# Mutating a minibinder against a ComF family protein

The target is a ComF family protein from Ructibacterium gallinarum.

Target sequence: MKKCDFCRVYPNLPFERICSAYVYEGKAKEALKRFKRERYQGYAQEFAEYLKAVVEYDCTNVKFDVVISVPPRPERMKKEGYDQARCLAKELAGRMNVTYLESVMRQKEKRAKQSGLGRAARMKNVKGNYVVRKPEEIAGKVVLLVDDICTTRATFLECAKMLKEAEAAAVYCASAATTI

Starting binder sequence: SRKEERKELLKDFQKFLKQKRKYSEKVKEELAKSDDEDSELSEEEKKEHKKQAKKFRKARKKHEDKWLDFILQ

Computed backbone of the complex, before any changes:
Amino acid sequence: MKKCDFCRVYPNLPFERICSAYVYEGKAKEALKRFKRERYQGYAQEFAEYLKAVVEYDCTNVKFDVVISVPPRPERMKKEGYDQARCLAKELAGRMNVTYLESVMRQKEKRAKQSGLGRAARMKNVKGNYVVRKPEEIAGKVVLLVDDICTTRATFLECAKMLKEAEAAAVYCASAATTI
Amino acid sequence: SRKEERKELLKDFQKFLKQKRKYSEKVKEELAKSDDEDSELSEEEKKEHKKQAKKFRKARKKHEDKWLDFILQ
């Protein structure tokens, strides 16, 4: 019954639902900045606990077959070696007793910088940026796709499209925080 | 203890989520009992459901803030 601006533009969404534990503002923004700055995996445990509760209540009666994470930018991995989405996804999967699959998706290297772009430009910028490397692990599966922050939903949209092309039975999305 | 405080905070949040889901299921049942396919809630019912949705959103934000205060200590 509720229609959002995103739903009006994309009436045939490749994902069933996006669940987020927090709005990316105030205290949640501070906590996530600490998570990035300090690289303290204890914060992944804290976020996963709360996100598990949200996912289980928002996606009642859904049996997930696998959990995967949105891949980081390749240049960020080369420089930092730390993947917040992966850490969060692994903690969440363990708490939900669902299999986490490593390296299912890869982000292509040469993508434009997203910060400073408007909503429509960000959606266009992520198109075609993701590849499913292990389609045989995805076919017929109910997938929970995890990221740390959901902004314009463009990342979830593109990843979910690639997962559906790999014949996922359904895709659900979860993030620690979302921007409104 | 800190472990016990954390457990109570999560338990309180789960109670809130359960209450919200129960209300959402009640609304679905009201819509499913309509006599026609395109039936809509009355303007009074729509206004009441908007009011309840806002209250649940505010309550959820309050629970989130308490949890975040706890982990940021």

All structures and binding changes here are computed predictions, not measurements.

## L72M

Suppose L72M were introduced into the starting binder. What would happen to its binding?

Prediction: It would likely improve. The starting design has no reliable placement on the target, whereas M72, at the end of the binder's second helix, rests against target A31, R34 and F35 and hydrogen bonds to R34 through its backbone. Methionine's flexible, unbranched chain may fit this helical surface better than leucine does. This mutant becomes the incumbent, the best design so far and the basis for further mutations.

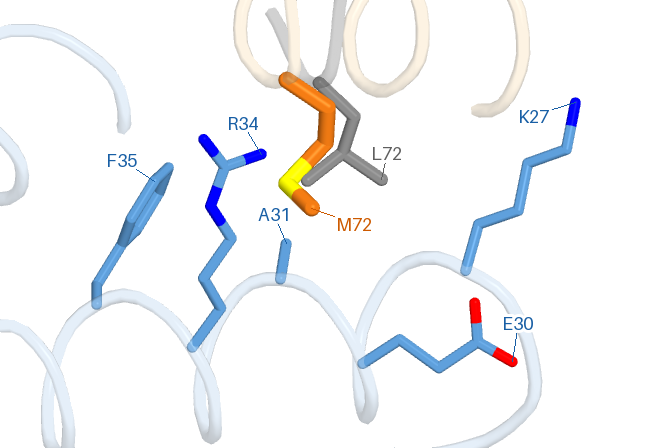
L72M beside target K27, E30, A31, R34 and F35, with the old side chain gray, the new one orange and target residues blue. The close-ups each come from a single predicted structure, whose polar contacts are dashed; the text goes by what most predictions agree on, which may be fewer bonds.

## R60L

What is the verdict on R60L?

Prediction: Detrimental. In the incumbent, R60 on the second helix hydrogen bonds to the backbone of target S20. Leucine's side chain cannot donate that bond, and the model no longer places the binder with confidence, suggesting that this polar link helps anchor it. R60 stays.

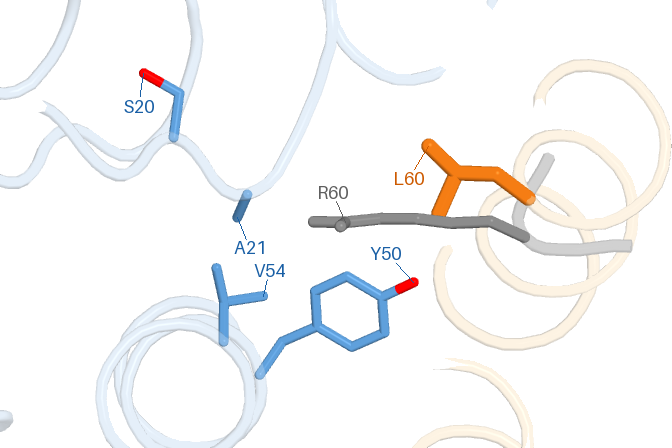
R60L near target S20, A21, Y50 and V54.

## D65E

Would you expect D65E to help this binder engage the target?

Prediction: No, engagement seems unaffected. Either acid at this second-helix position lies against target K27, so the extra methylene preserves both charge and contact. The backbone of binder E64 loses its hydrogen bond to target Y50, at no apparent net cost. The incumbent keeps D65.

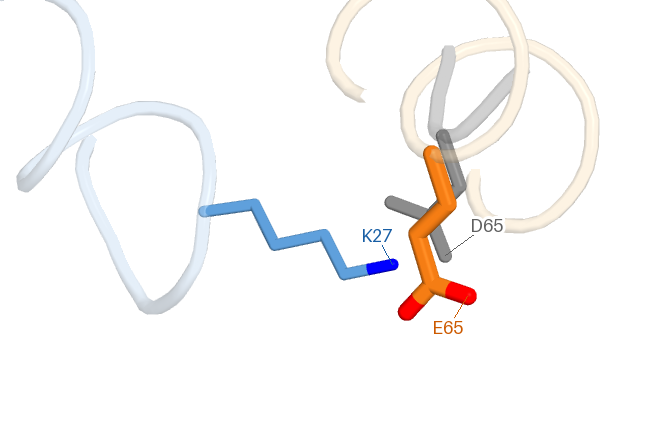
D65E beside target K27.

## L17F

What happens to affinity for the target when L17F is introduced?

Prediction: Affinity is expected to fall. L17, on the binder's first helix, nestles against target A53 and Y57. With phenylalanine, the binding pose becomes uncertain. Both side chains are hydrophobic, so the likely problem is shape: a rigid ring may be too bulky here. L17 is retained.

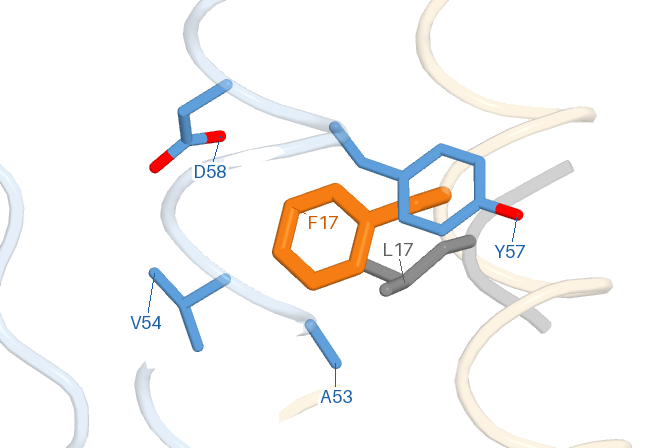
L17F among target A53, V54, Y57 and D58.

## K20E

Does K20E make this a better or a worse binder?

Prediction: Neither; it stays comparable. K20 on the first helix leans on target Y57, while glutamate finds no lasting partner. Since both the lost contact and the reversed charge are tolerated, this position is probably peripheral. The incumbent is unchanged.

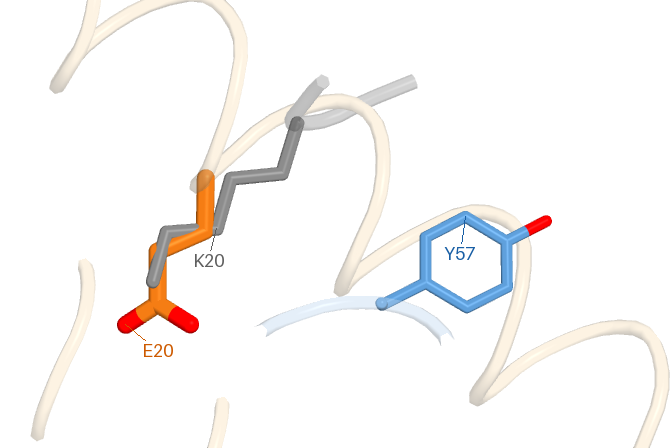
K20E near target Y57.

## L68E

Suppose the binder carried L68E. How would its binding respond?

Prediction: It would probably weaken. L68 on the second helix sits against target Y22, K27 and A28, and the glutamate mutant lacks a dependable pose. A nearby lysine might seem to invite an acid, but the ring, methyl group and lysine stem offer a largely nonpolar surface, where burying a charge is probably costly. L68 stays.

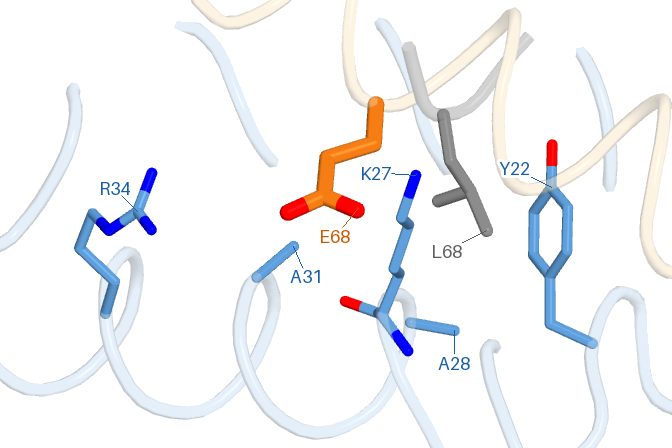
L68E among target Y22, K27, A28, A31 and R34.

## R21A

What is the verdict on R21A?

Prediction: Beneficial. R21 on the first helix contacts target Y57 and T60 and hydrogen bonds to the latter, whereas alanine only grazes Y57. Elsewhere, binder Y23 gains contact with target F6, and binder A53 with target D5 and F6. Binder D65 loosens from target K27, and binder I71 and M72 leave target F35.

Removing the long arginine may let the binder settle toward the target's D5–F6 loop, a shift apparently worth more than the lost contacts. L72M/R21A is the new incumbent.

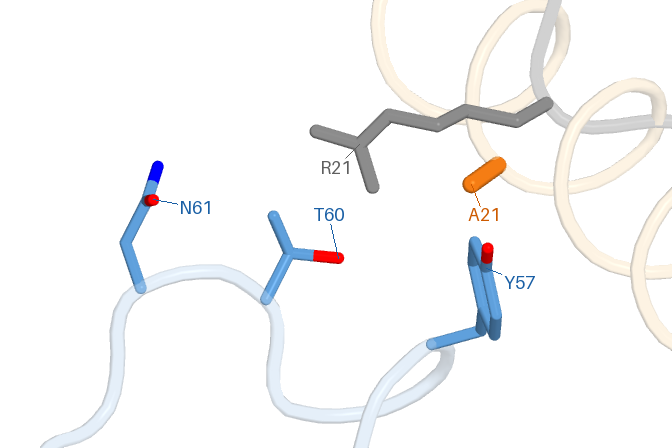
R21A near target Y57, T60 and N61.

## F13H

Should F13H help the binder engage the target?

Prediction: No, it should hinder engagement severely. F13 on the first helix covers a hydrophobic patch formed by target Y50, A53 and V54. Histidine keeps a ring, but a smaller, more polar one, and the binder's placement becomes unreliable. The patch appears to need a nonpolar partner, and F13 is kept.

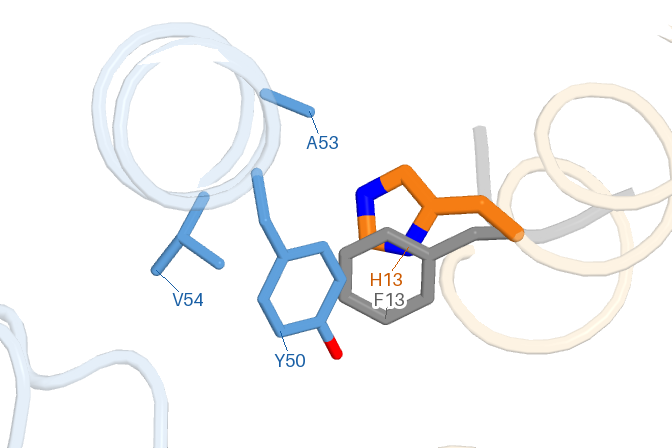
F13H against target Y50, A53 and V54.

## D65E with R21A in place

What happens to affinity when D65E is introduced into the present incumbent?

Prediction: Modelled affinity holds steady. D65 now only brushes target K27, and the longer glutamate restores that contact. Meanwhile, binder I71 loses touch with target F47. The two acids again seem interchangeable, and D65 remains.

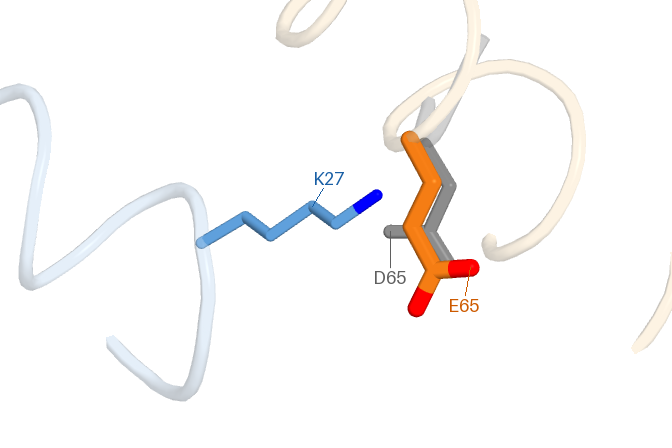
D65E next to target K27.

## K18V

Is the K18V mutant a better or a worse binder?

Prediction: A much worse binder. Both lysine and valine touch target Y57 from the first helix, so the local contact alone does not explain the drop. Although binder D65 regains target K27, binder Y23 and A53 lose their hold on the target's D5–F6 loop. Valine is shorter, uncharged and less suited to helices, any of which might disturb the binder's seating. K18 stays.

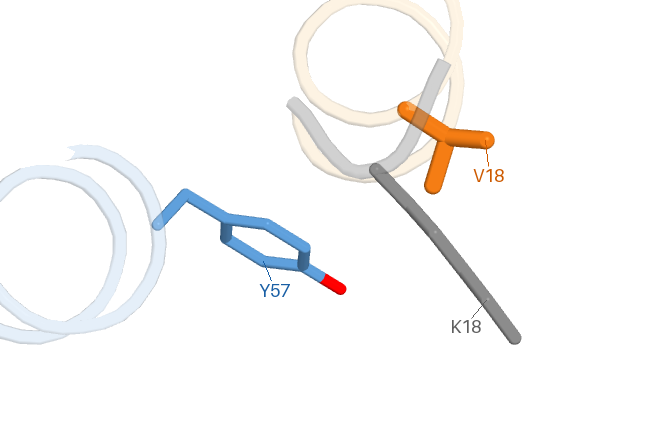
K18V beside target Y57.

## Y23L

Suppose Y23L were introduced. What would become of binding?

Prediction: It would probably weaken. Y23 on the first helix meets the ring of target F6, but leucine makes no persistent contact with the target. Binder A53 and F56 also let go of F6, and A53 of target D5, while binder D65 regains target K27. Tyrosine's reach and aromatic face seem to hold this cluster together, so the incumbent keeps it.

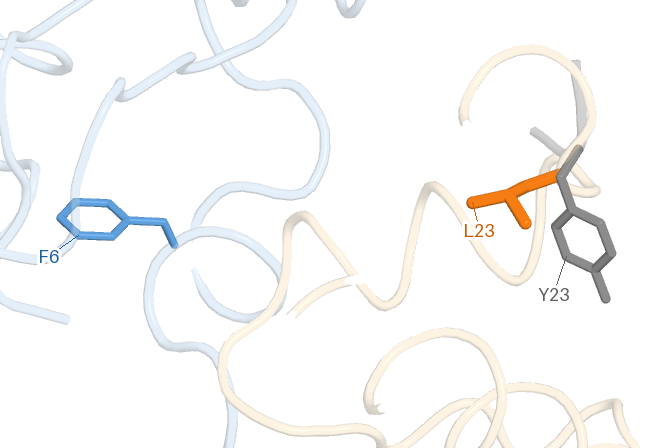
Y23L near target F6.

## I71R

What is the verdict on I71R?

Prediction: Detrimental. I71, near the end of the second helix, lies against target E46 and F47. Arginine still touches E46 and adds a salt bridge to it, but gives up F47. A charge pair competing with water probably cannot repay the lost hydrophobic fit. I71 is retained.

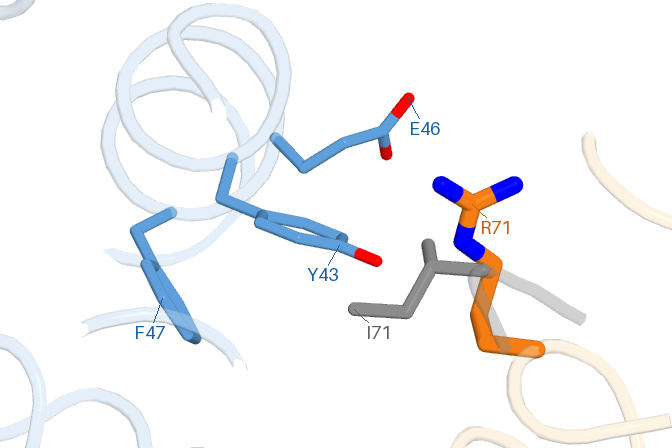
I71R near target Y43, E46 and F47.

## L9I

Would you expect L9I to improve engagement with the target?

Prediction: Yes, it should help greatly. Neither leucine nor isoleucine at this first-helix position makes sustained contact with the target. The gains appear on the second helix, where binder E64 hydrogen bonds to the backbone of target V23 and binder D65 returns to target K27. Isoleucine may alter how the binder's helices sit together, though the contacts do not establish why the effect is so large. L72M/R21A/L9I becomes the incumbent.

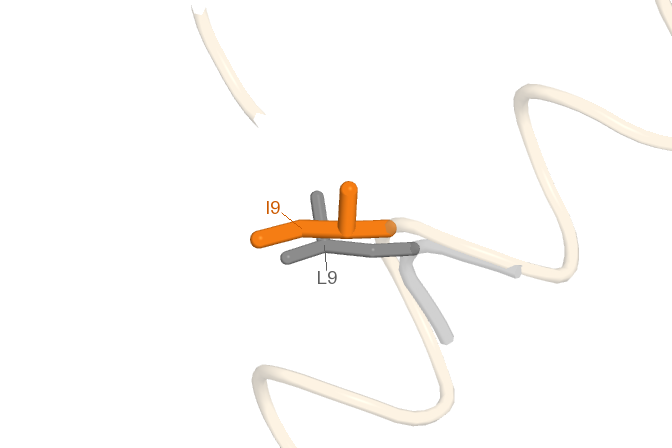
L9I, with no target residue close enough to be drawn.

## K18N

How does affinity respond when K18N is introduced?

Prediction: Computed affinity falls sharply. Asparagine keeps lysine's contact with target Y57 and even adds a hydrogen bond to it, but the wider interface shifts. Binder H63 and E64 lose their hydrogen bonds to target Y50 and V23, respectively, and binder W67 loses its packing against target Y22. Binder E64 gains packing on Y50, while binder R6 pairs with target E49 but also approaches the like-charged target R95.

Asparagine, like valine, is shorter than lysine, neutral and a poorer helix former. Position 18 therefore seems to need more than a contact with Y57, and K18 stays.

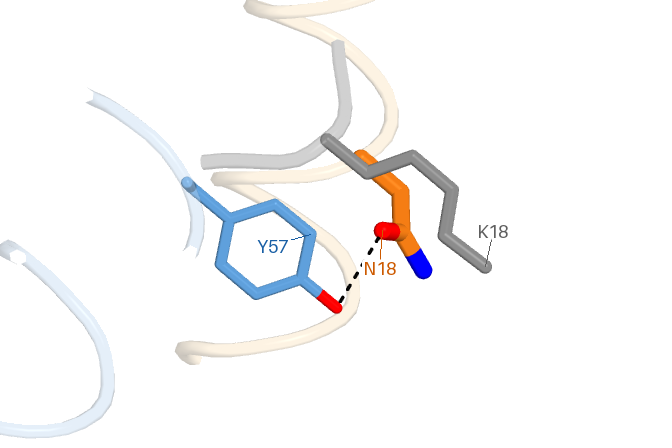
K18N beside target Y57.

## E64Q

Does E64Q leave this a better or a worse binder?

Prediction: Neither; it remains comparable. On the second helix, glutamine does what glutamate does: it rests on target Y22, hydrogen bonds to the backbone of target V23, and bonds to target Y50 through its own backbone. Binder L17 gains contact with target V54, with no clear benefit. Shape and hydrogen bonding seem to matter more here than charge. The incumbent keeps E64.

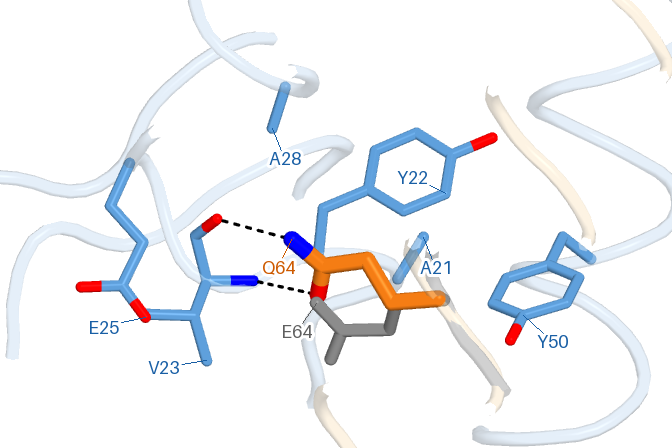
E64Q among target A21, Y22, V23, E25, A28 and Y50.

## The final design

The best design overall is L72M/R21A/L9I. It has a confidently modelled interface and is predicted to bind far better than the starting binder.

Final sequence: SRKEERKEILKDFQKFLKQKAKYSEKVKEELAKSDDEDSELSEEEKKEHKKQAKKFRKARKKHEDKWLDFIMQ

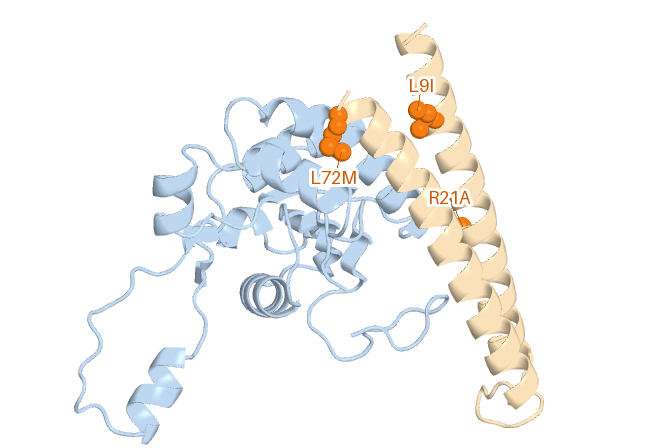
The whole final complex, with the target pale blue, the binder pale orange and the side chains that differ from the start as orange spheres.

## What this target wants from a binder

The predictions favor well-fitted hydrophobic side chains at the core of the interface. On the binder's first helix, F13 and L17 cover the target surface formed by Y50, A53, V54 and Y57. On the second, L68 meets target Y22, K27 and A28, I71 meets target E46 and F47, and flexible M72 lies along target K27, E30, A31 and R34. Binder W67, which is not varied, spans target Y22, E46 and Y50. Aromatic Y23 on the binder helps enclose target F6.

Among polar binder positions, the predictions favor arginine at 60 to bond with the backbone of target S20 and A21, lysine at 18, and glutamate or glutamine at 64. Either acid serves at 65, and position 20 tolerates a charge reversal. Alanine is preferred over arginine at 21, and isoleucine over leucine at 9, both probably through indirect effects.

The predictions argue against polar or charged replacements at binder positions 13, 68 and 71, a bulky ring at 17, leucine at 23 or 60, and short neutral residues at 18. A new hydrogen bond or salt bridge does not appear to compensate for disturbing the fit around it.